Biochemist: The target is a VOC domain-containing protein from Streptosporangium, and the binder is a nanobody. Every structure and every outcome we discuss is a model's computed prediction; no assay has measured any of it.
Target sequence: MSILRTYARLWVDDLDQALPLLRKLVGREPDIRFAFDNVKAAAIGHFLVIEVPLEERAQYPASATVVVSDLDELTRQLAAHGGRITVPEAKSEVSRFLYARHVDGAEIEYVEWTPDLVQRIIG
Starting nanobody, numbered sequentially along the chain: QVQLVESGGGLVRTGGSLRLSCAASGSLSDSYSFKWYRQAPGLQREWIATIWSSDYITYASSVEGRFTGSRENEETVYLYLNNLEPEDTAVYYCEVAQYGSSERYWGQGTQVTVSS

The two are predicted to dock like this:
Amino acid sequence: MSILRTYARLWVDDLDQALPLLRKLVGREPDIRFAFDNVKAAAIGHFLVIEVPLEERAQYPASATVVVSDLDELTRQLAAHGGRITVPEAKSEVSRFLYARHVDGAEIEYVEWTPDLVQRIIG
Amino acid sequence: QVQLVESGGGLVRTGGSLRLSCAASGSLSDSYSFKWYRQAPGLQREWIATIWSSDYITYASSVEGRFTGSRENEETVYLYLNNLEPEDTAVYYCEVAQYGSSERYWGQGTQVTVSS
């Protein structure tokens, strides 16, 4: 099991207005645009940019989104190290994902992409 | 399509309690979150709670400690409103969102009125 990518989450009022700076800093276009919970998001470089009004951001306590090669093994390692799943596994067309709280209180979204998406974004 | 019906609103005195319900039509998977919002006349809609699972609920600071969410099953959630104040007077709305989708579904709301 390996970590394929770690995304820092950026909360913004308007996704399209936030992206120009990130394109400049990262030097490339977003890898993917998608829905995240009932909101729009984009992955660019190692940022996950999420369009959520300021007043509503407290509902999303996870600090990062971490893409792993094997979500089942990730789950076993969490349990072995005192972590727990806070939001049960769900699926999208290109991923399996869950939310977890580590023993020390860190809250992370863990994602396993389909092989095709891994190839397209990671190579 | 998902349809939502909120219920349980009413008139209550300051310091009173109510239980709001939100029932979704059809069978939903556990990949849906339920969210509670409220809107007083002339004000913007305010997010108050997100019920991610039976074990994980996030609250706005304005209601934390007074309101408690719960999830009965994939289709039904509750919001327990305690120690109500006149400032809690609003129409309370339920929203359902799928974790991997931008689609949103809303109910028509249930009125809560808190008298002094």

Biochemist: The first trial is S101I, in CDR3. Where does the S101I variant land relative to the parent, which for now is the starting design?

Structural biologist: Above it, by prediction. The binder's S101 has only slight contact with the target's A35, D37 and N38, and I101 touches the same three just as lightly. The changes are nearby: the binder's S102 now rests against A35 and K40, and Y56 gains an H-bond to the backbone of T86. Isoleucine's larger nonpolar side chain may suit the neighborhood of A35, but that is an inference. S101I is carried forward into the parent.

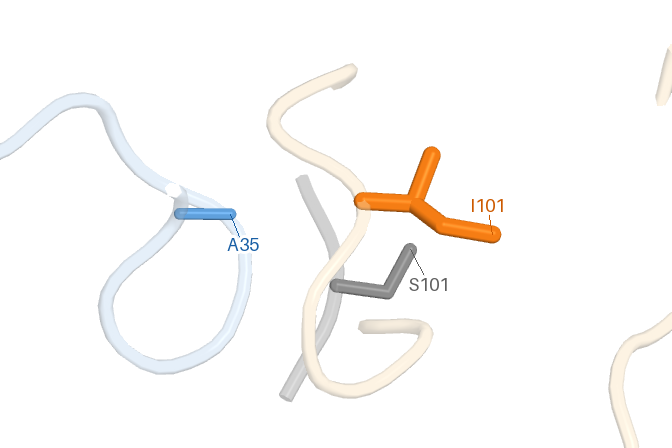
Close-up of S101I, with the old side chain in gray, the new one in orange and the target's A35 in blue. In every panel, a dashed line is a polar contact in that particular model; a bond that most other predictions lack is treated as absent in the text.

Biochemist: The next trial pairs T58D in CDR2 with I101L in CDR3. Could I trouble you to assess whether the pair turns this into a better or a worse binder?

Structural biologist: A much worse binder, according to the model. In the parent, the binder's T58 lightly touches the target's T86 and V87, while I101 lightly touches A35, D37 and N38. With both substitutions in place, the model reaches no placement it trusts, so there are no new contacts to interpret. The trial can't say which substitution does the harm. The parent stays as it was.

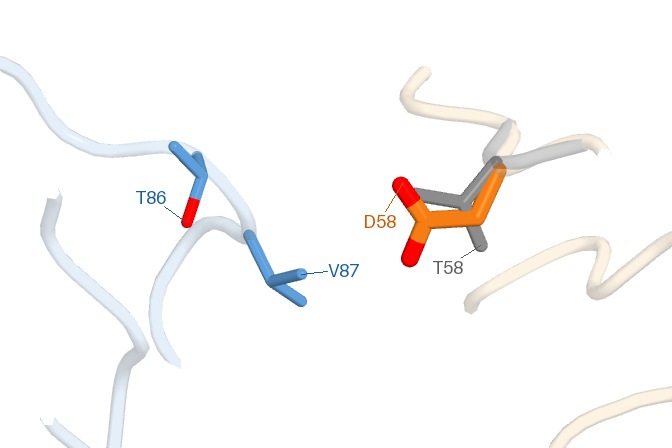
Close-up of T58D, with the variant laid onto the earlier design's pose and the target's T86 and V87 drawn.

Biochemist: Now two CDR3 substitutions together, Q98D and I101T. Any binding penalty from them?

Structural biologist: Yes, a large predicted penalty. Q98 had light contact with the target's D37 and N38, and I101 with A35, D37 and N38. D98 and T101 hold no lasting contact, and the whole binder shifts. The binder's K35 loses its H-bond to Y60, and Y37 no longer lies against E56. New contacts, such as T50's H-bond to Q59, don't make up for this. Placing an acidic D98 near the target's acidic D37 may cause repulsion, though the pair leaves that unproven. The parent is unchanged.

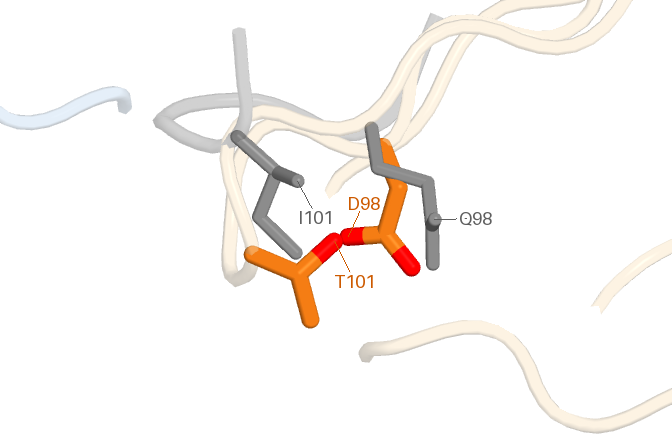
Close-up of I101T and Q98D, with the old binder laid onto the new pose and no target residue close enough to be drawn.

Biochemist: Still in CDR3, the next trial combines Y99H and E103M. Does this pair do anything to binding at all?

Structural biologist: Yes, the model expects it to weaken binding severely. In the parent, the binder's Y99 lies against the target's A90 and F97, and E103 only brushes N38. The variant has no reliable predicted pose, so the fate of those contacts is unknown. Histidine is smaller and more polar than tyrosine, which may make it a poorer partner for F97, but E103M changed at the same time. Neither substitution is kept.

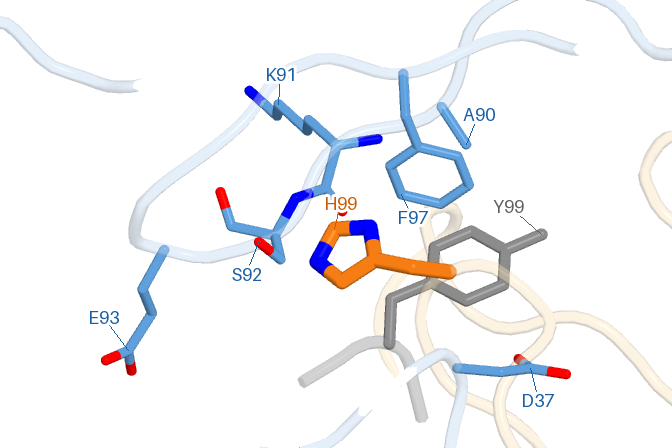
Close-up of Y99H, with the variant laid onto the earlier design's pose and the target's D37, A90, K91, S92, E93 and F97 drawn.

Biochemist: Next come S31Q in CDR1 and I101M in CDR3. Explain how they change binding to the target.

Structural biologist: Together they erode it, the model predicts. The binder's S31 had only light contact with the target's K91, whereas Q31 lies against A90 and K91 and H-bonds to the backbone of K91. M101 forms a backbone-to-backbone H-bond with D37, but the neighboring G100 loses its own, and S102 moves off V39. The gains and losses are mixed, and they don't explain the result or separate the two substitutions. The parent remains in place.

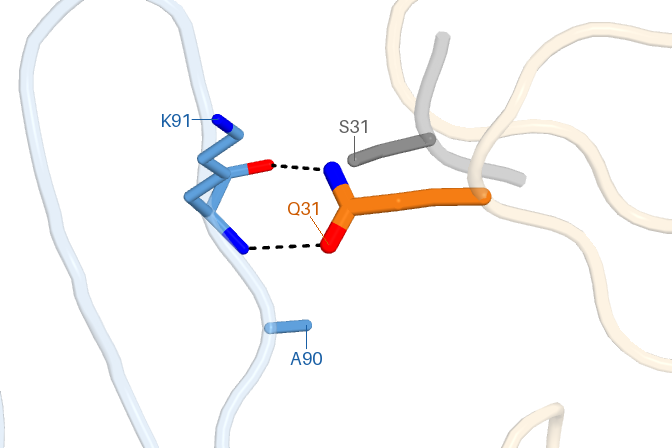
Close-up of S31Q, with the target's A90 and K91 drawn.

Biochemist: T58R is tested alone, at the CDR2 position that lightly touches T86 and V87. Does the T58R variant retain less affinity for the target than the parent?

Structural biologist: No, it is predicted to hold more. R58 reaches a different set of target residues: it forms a salt bridge with E107, H-bonds to the backbone of Q59 and lies against P61. It also sits near the target's R101, a like charge. The pose shifts, and Y37 gains an H-bond to E56, while Y56 loses its H-bond to the backbone of T86. A long, positively charged side chain plausibly suits a site beside an acidic residue. T58R joins S101I in the parent.

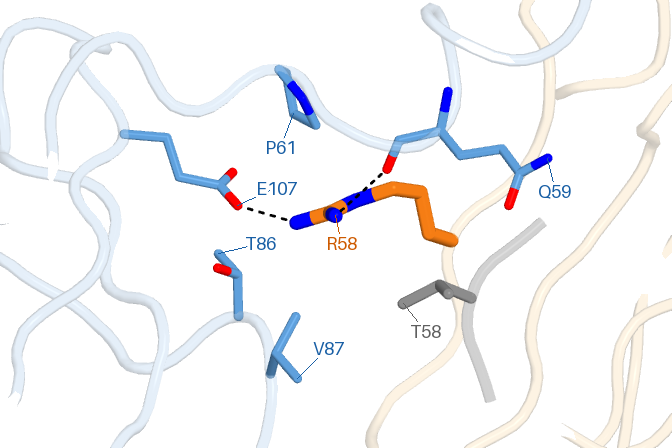
Close-up of T58R, with the target's Q59, P61, T86, V87 and E107 drawn.

Biochemist: Staying in CDR2, the parent's Y56 lies against the target's I85, T86 and P88. Where does the Y56D variant land relative to the parent?

Structural biologist: Far below it, in the model's ranking. No trustworthy pose emerges for D56, so its contacts can't be read. The likely reason is that a small, charged aspartate is a poor replacement for an aromatic ring beside nonpolar I85 and P88. Y56 stays.

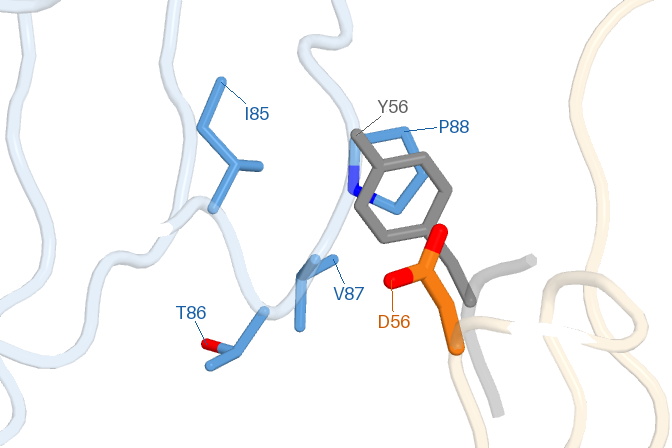
Close-up of Y56D, with the target's I85, T86, V87 and P88 drawn.

Biochemist: Back to position 58, this time with R58V. Could I trouble you to assess whether it turns this into a better or a worse binder?

Structural biologist: Neither; its predicted binding stays comparable. V58 gives up the salt bridge with the target's E107, the H-bond to the backbone of Q59 and the contact with P61, and it rests against Q59 instead. It also escapes the like charge of R101. Elsewhere, the binder's W52 gains an H-bond to the backbone of Q59, and S53 gains one to the backbone of T86. Those new bonds may offset the loss, so the salt bridge does not look essential. With no gain predicted, the parent keeps R58.

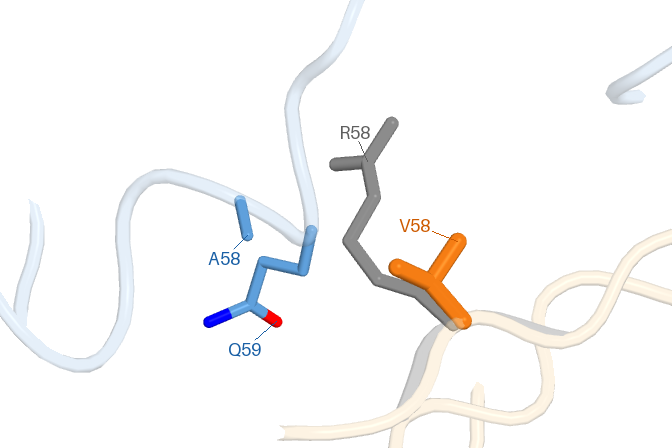
Close-up of R58V, with the old binder laid onto the new pose and the target's A58 and Q59 drawn.

Biochemist: The next trial makes two CDR3 substitutions, S102N and R104F. Any binding penalty from them?

Structural biologist: Yes, a predicted penalty. The binder's R104 forms salt bridges with the target's D37 and E56 and lies against D37 and N38; F104 keeps only the contact with N38. N102 does better than S102 locally, with a backbone-to-backbone H-bond to A35 and closer contact there. However, Y37 loses its hold on E56, and R58 loses its salt bridge with E107. Removing a positive charge that faces two acids is a plausible cause, but the two substitutions were not tested apart. The parent is retained.

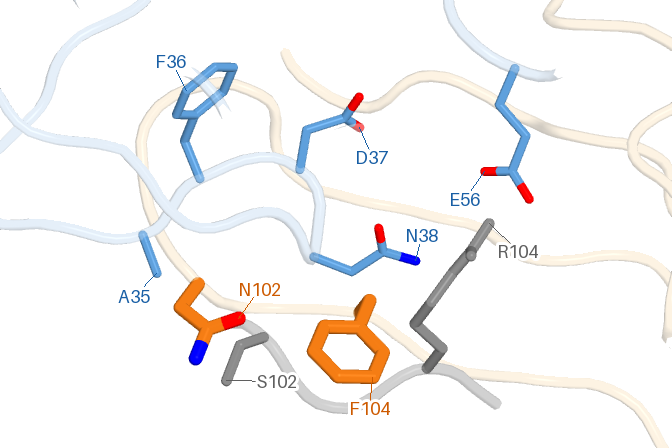
Close-up of S102N and R104F, with the target's A35, F36, D37, N38 and E56 drawn.

Biochemist: Y56 again, now as Y56I. Does that do anything to binding at all?

Structural biologist: Yes, it weakens it, by the model's estimate. I56 rests against the target's T86 and V87, but the parent's contacts with I85 and P88 are gone. Isoleucine is nonpolar yet smaller than tyrosine and not aromatic, so it probably covers this patch less well. The parent keeps Y56.

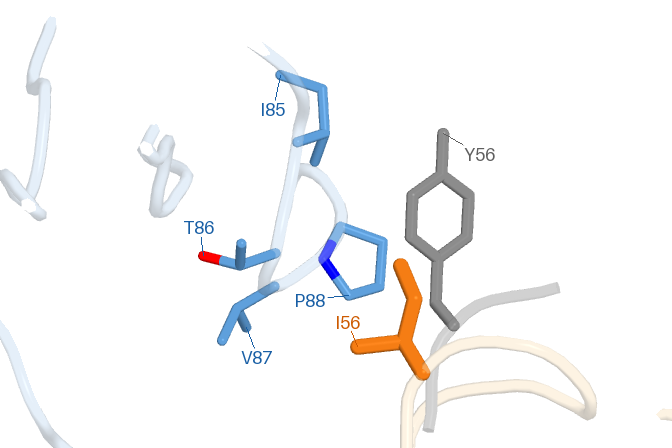
Close-up of Y56I, with the target's I85, T86, V87 and P88 drawn.

Biochemist: S33 is in CDR1 and has no lasting contact with the target. Explain how S33A changes binding.

Structural biologist: It leaves predicted binding as is. A33 makes no lasting contact either. Around it, the binder's Y32 comes to rest against F36, W52 H-bonds to the backbone of Q59, and R58 trades its salt bridge with E107 for an H-bond to the backbone of A58. A small change at a position away from the target would be expected to matter little. S33 stays in the parent.

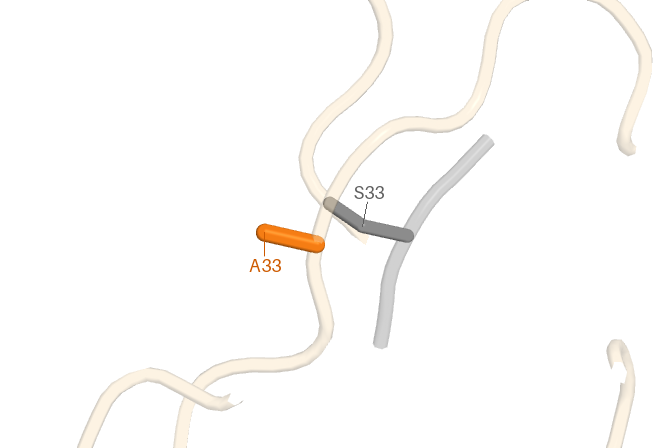
Close-up of S33A, with no target residue close enough to be drawn.

Biochemist: In the current parent, I101 makes a backbone-to-backbone H-bond with the target's D37. Does the I101P variant retain less affinity for the target than the parent?

Structural biologist: Yes, it is predicted to retain less. P101 loses that bond and only lightly touches A35 and N38. The binder's Y37 also loses its H-bond to E56, and R104 no longer lies against D37. Proline's backbone has less capacity for H-bonding than isoleucine's, which probably contributes. I101 remains.

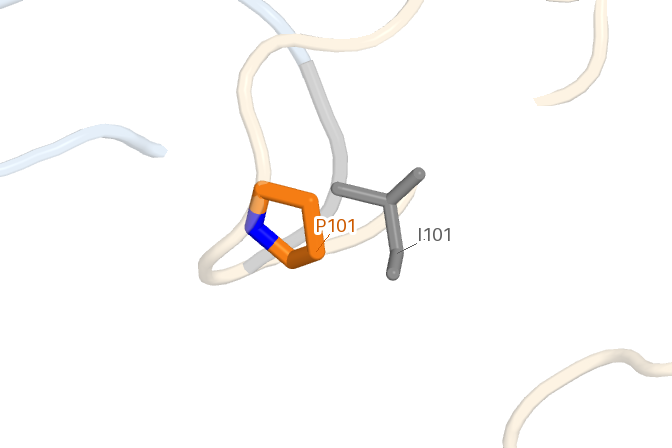
Close-up of I101P, with no target residue close enough to be drawn.

Biochemist: Now Y56W in CDR2 together with S102V in CDR3. Where does this variant land relative to the parent?

Structural biologist: Far below it, the model predicts. W56 lies against the same target residues as Y56: I85, T86 and P88. V102 makes more contact than S102 did, resting against A35, V39 and K40. Yet the binder's Y37 loses its H-bond to E56, and I101 loses its backbone bond with D37. Those losses may matter, but the contacts don't account for so large a drop or show which substitution is responsible. The parent is kept.

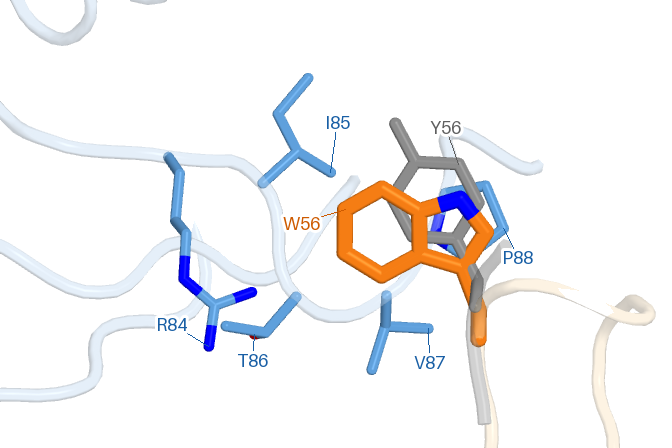
Close-up of Y56W, with the target's R84, I85, T86, V87 and P88 drawn.

Biochemist: Position 58 returns with R58F. Could I trouble you to assess whether it turns this into a better or a worse binder?

Structural biologist: A much worse binder, by prediction. F58 lies against the target's Q59 and P61 but has neither the salt bridge with E107 nor the H-bond to the backbone of Q59. Meanwhile, the binder's Y37 loses all its listed contact with E56, and R104 no longer lies against D37. Lost charge can't be the whole story, since V58 lacks it too and was level with the parent. Phenylalanine's bulk may be what disturbs the neighbors. R58 is kept.

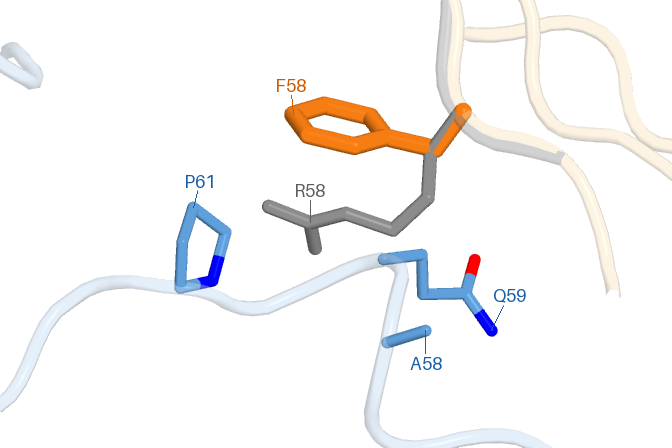
Close-up of R58F, with the old binder laid onto the new pose and the target's A58, Q59 and P61 drawn.

Biochemist: S31Q reappears, now paired with F34M. Both are in CDR1, and neither S31 nor F34 has lasting contact with the target in this parent. Any binding penalty from the pair?

Structural biologist: None; the model predicts a bonus. Q31 lies against the target's A90 and H-bonds to the backbone of K91, while M34 still makes no lasting contact. Glutamine is longer than serine and can H-bond, so Q31 is a plausible source of the gain. Still, F34M could contribute indirectly, and this trial doesn't separate them. Both substitutions enter the parent.

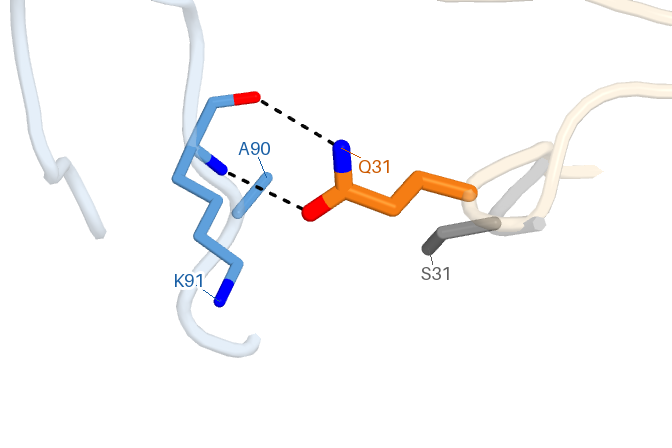
Close-up of S31Q, with the target's A90 and K91 drawn.

Biochemist: In CDR3, the small A97 rests against the target's D37. Does A97R do anything to binding at all?

Structural biologist: Yes, it is expected to weaken it greatly. On paper, R97 makes more contacts: a salt bridge with E56, an H-bond to the backbone of D37, and contact with D37 and N38. But the binder's Y37 loses both its H-bond to E56 and its contact there. The larger arginine may be displacing Y37, though the contacts alone don't fully explain so steep a fall. A97 stays.

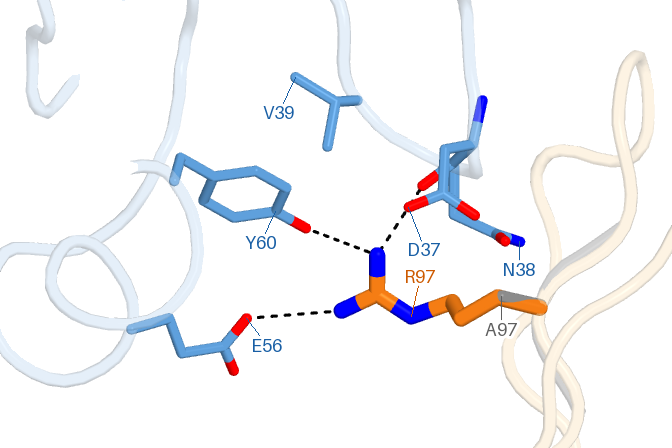
Close-up of A97R, with the target's D37, N38, V39, E56 and Y60 drawn.

Biochemist: R104 is next, this time on its own. Explain how R104P changes binding to the target.

Structural biologist: It erodes predicted binding badly. R104's salt bridges with the target's D37 and E56 disappear, as does its contact with N38, leaving P104 with a slight touch on D37. The binder's K35 also loses its H-bond to Y60. Proline has no charge to offer the two acids, which is the likeliest reason. The parent retains R104.

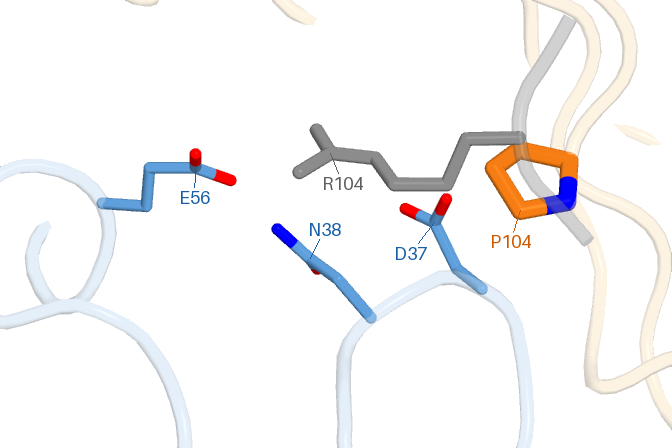
Close-up of R104P, with the target's D37, N38 and E56 drawn.

Biochemist: The next trial joins Y56L in CDR2 with R104K in CDR3. Does this variant retain less affinity for the target than the parent?

Structural biologist: Yes, far less, according to the model. L56 still lies against the target's T86 and P88 and adds V87, but it loses I85. K104 keeps the salt bridge with E56 and the contact with N38, but loses its salt bridge with D37. The binder's Y37 and I101 also lose their H-bonds to E56 and D37. Both substitutions give up something, so the blame can't be assigned. Neither is adopted.

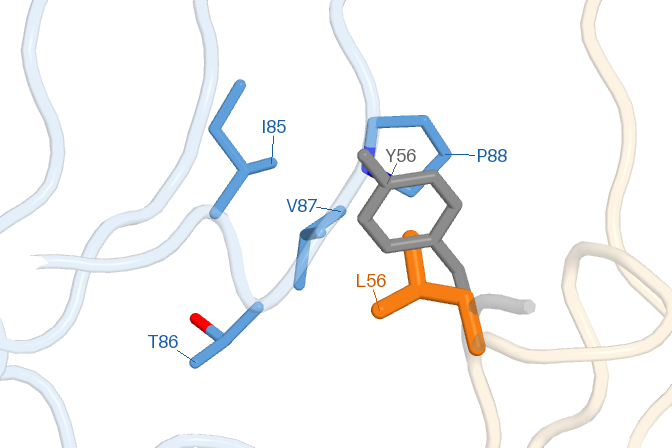
Close-up of Y56L, with the target's I85, T86, V87 and P88 drawn.

Biochemist: And Y56N, alone: where does it land relative to the parent?

Structural biologist: Far below it, in the prediction. N56 keeps only the contact with the target's P88, losing I85 and T86. The binder's Y37 loses its H-bond to E56, and I101 its backbone bond with D37. Asparagine is small and polar, so it probably covers this patch poorly. The parent stands.

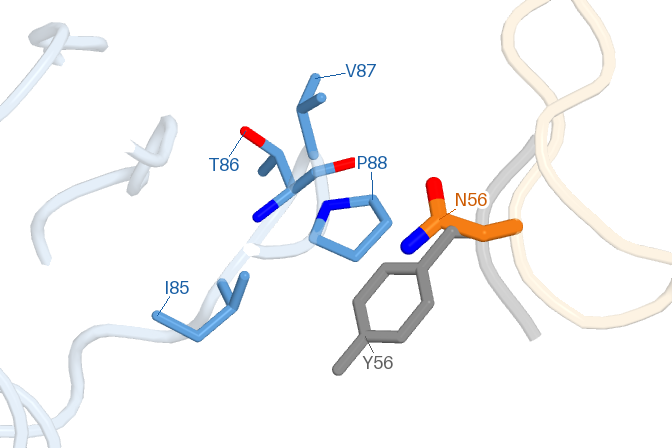
Close-up of Y56N, with the target's I85, T86, V87 and P88 drawn.

Biochemist: Which design is the overall best, then?

Structural biologist: It is the parent that came out of the S31Q and F34M trial. It carries S31Q, F34M, T58R and S101I, and its predicted binding is far better than the starting design's.
Final design: QVQLVESGGGLVRTGGSLRLSCAASGSLSDQYSMKWYRQAPGLQREWIATIWSSDYIRYASSVEGRFTGSRENEETVYLYLNNLEPEDTAVYYCEVAQYGISERYWGQGTQVTVSS

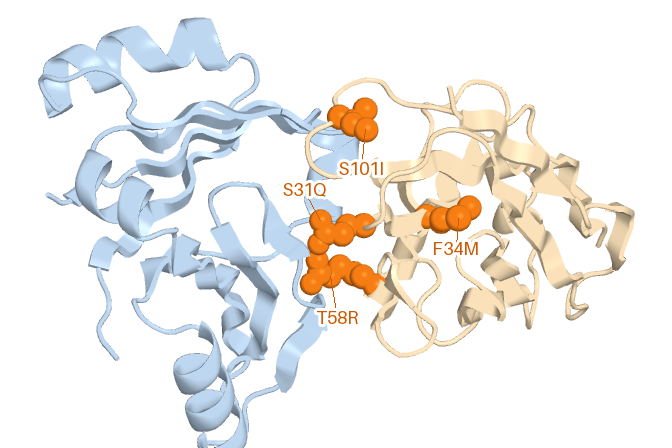
The whole final complex, with the target in pale blue, the binder in pale orange and the side chains that differ from the start as orange spheres.

Biochemist: What does this target want from a binder, as far as the predictions go?

Structural biologist: They favor a tyrosine at 56, lying against the target's I85, T86 and P88. Aspartate, asparagine and isoleucine each do worse there alone; leucine and tryptophan were tried only alongside other substitutions, so their verdicts are less certain. At 104 they favor arginine, whose positive charge faces D37 and E56. Proline fails there alone, and the phenylalanine and lysine variants also fall short, each with a second substitution.

At 58, arginine improves on threonine, but valine matches it, so the charge is helpful rather than required. Phenylalanine is best avoided, and aspartate is doubtful. At 101, isoleucine beats serine and proline, while leucine, threonine and methionine appear only in losing pairs. Position 97 favors a small alanine over arginine, even though arginine gains contacts.

Q31 appears useful against A90 and K91, but it fared worse alongside M101 and better alongside M34, so its own effect is unsettled. Y99 lies against S92 and F97 in the final design, and an aromatic side chain looks sensible there, though histidine was tested only with E103M. K35 bridges to D37 and Y37 holds E56; neither was substituted, so their importance is inferred from contacts alone.

The broader lesson is to match the acidic D37 and E56 with positive charge, cover the patch around I85 and P88 with an aromatic ring, and avoid adding bulk or acid without checking what the neighbors lose. More contacts did not always mean stronger predicted binding.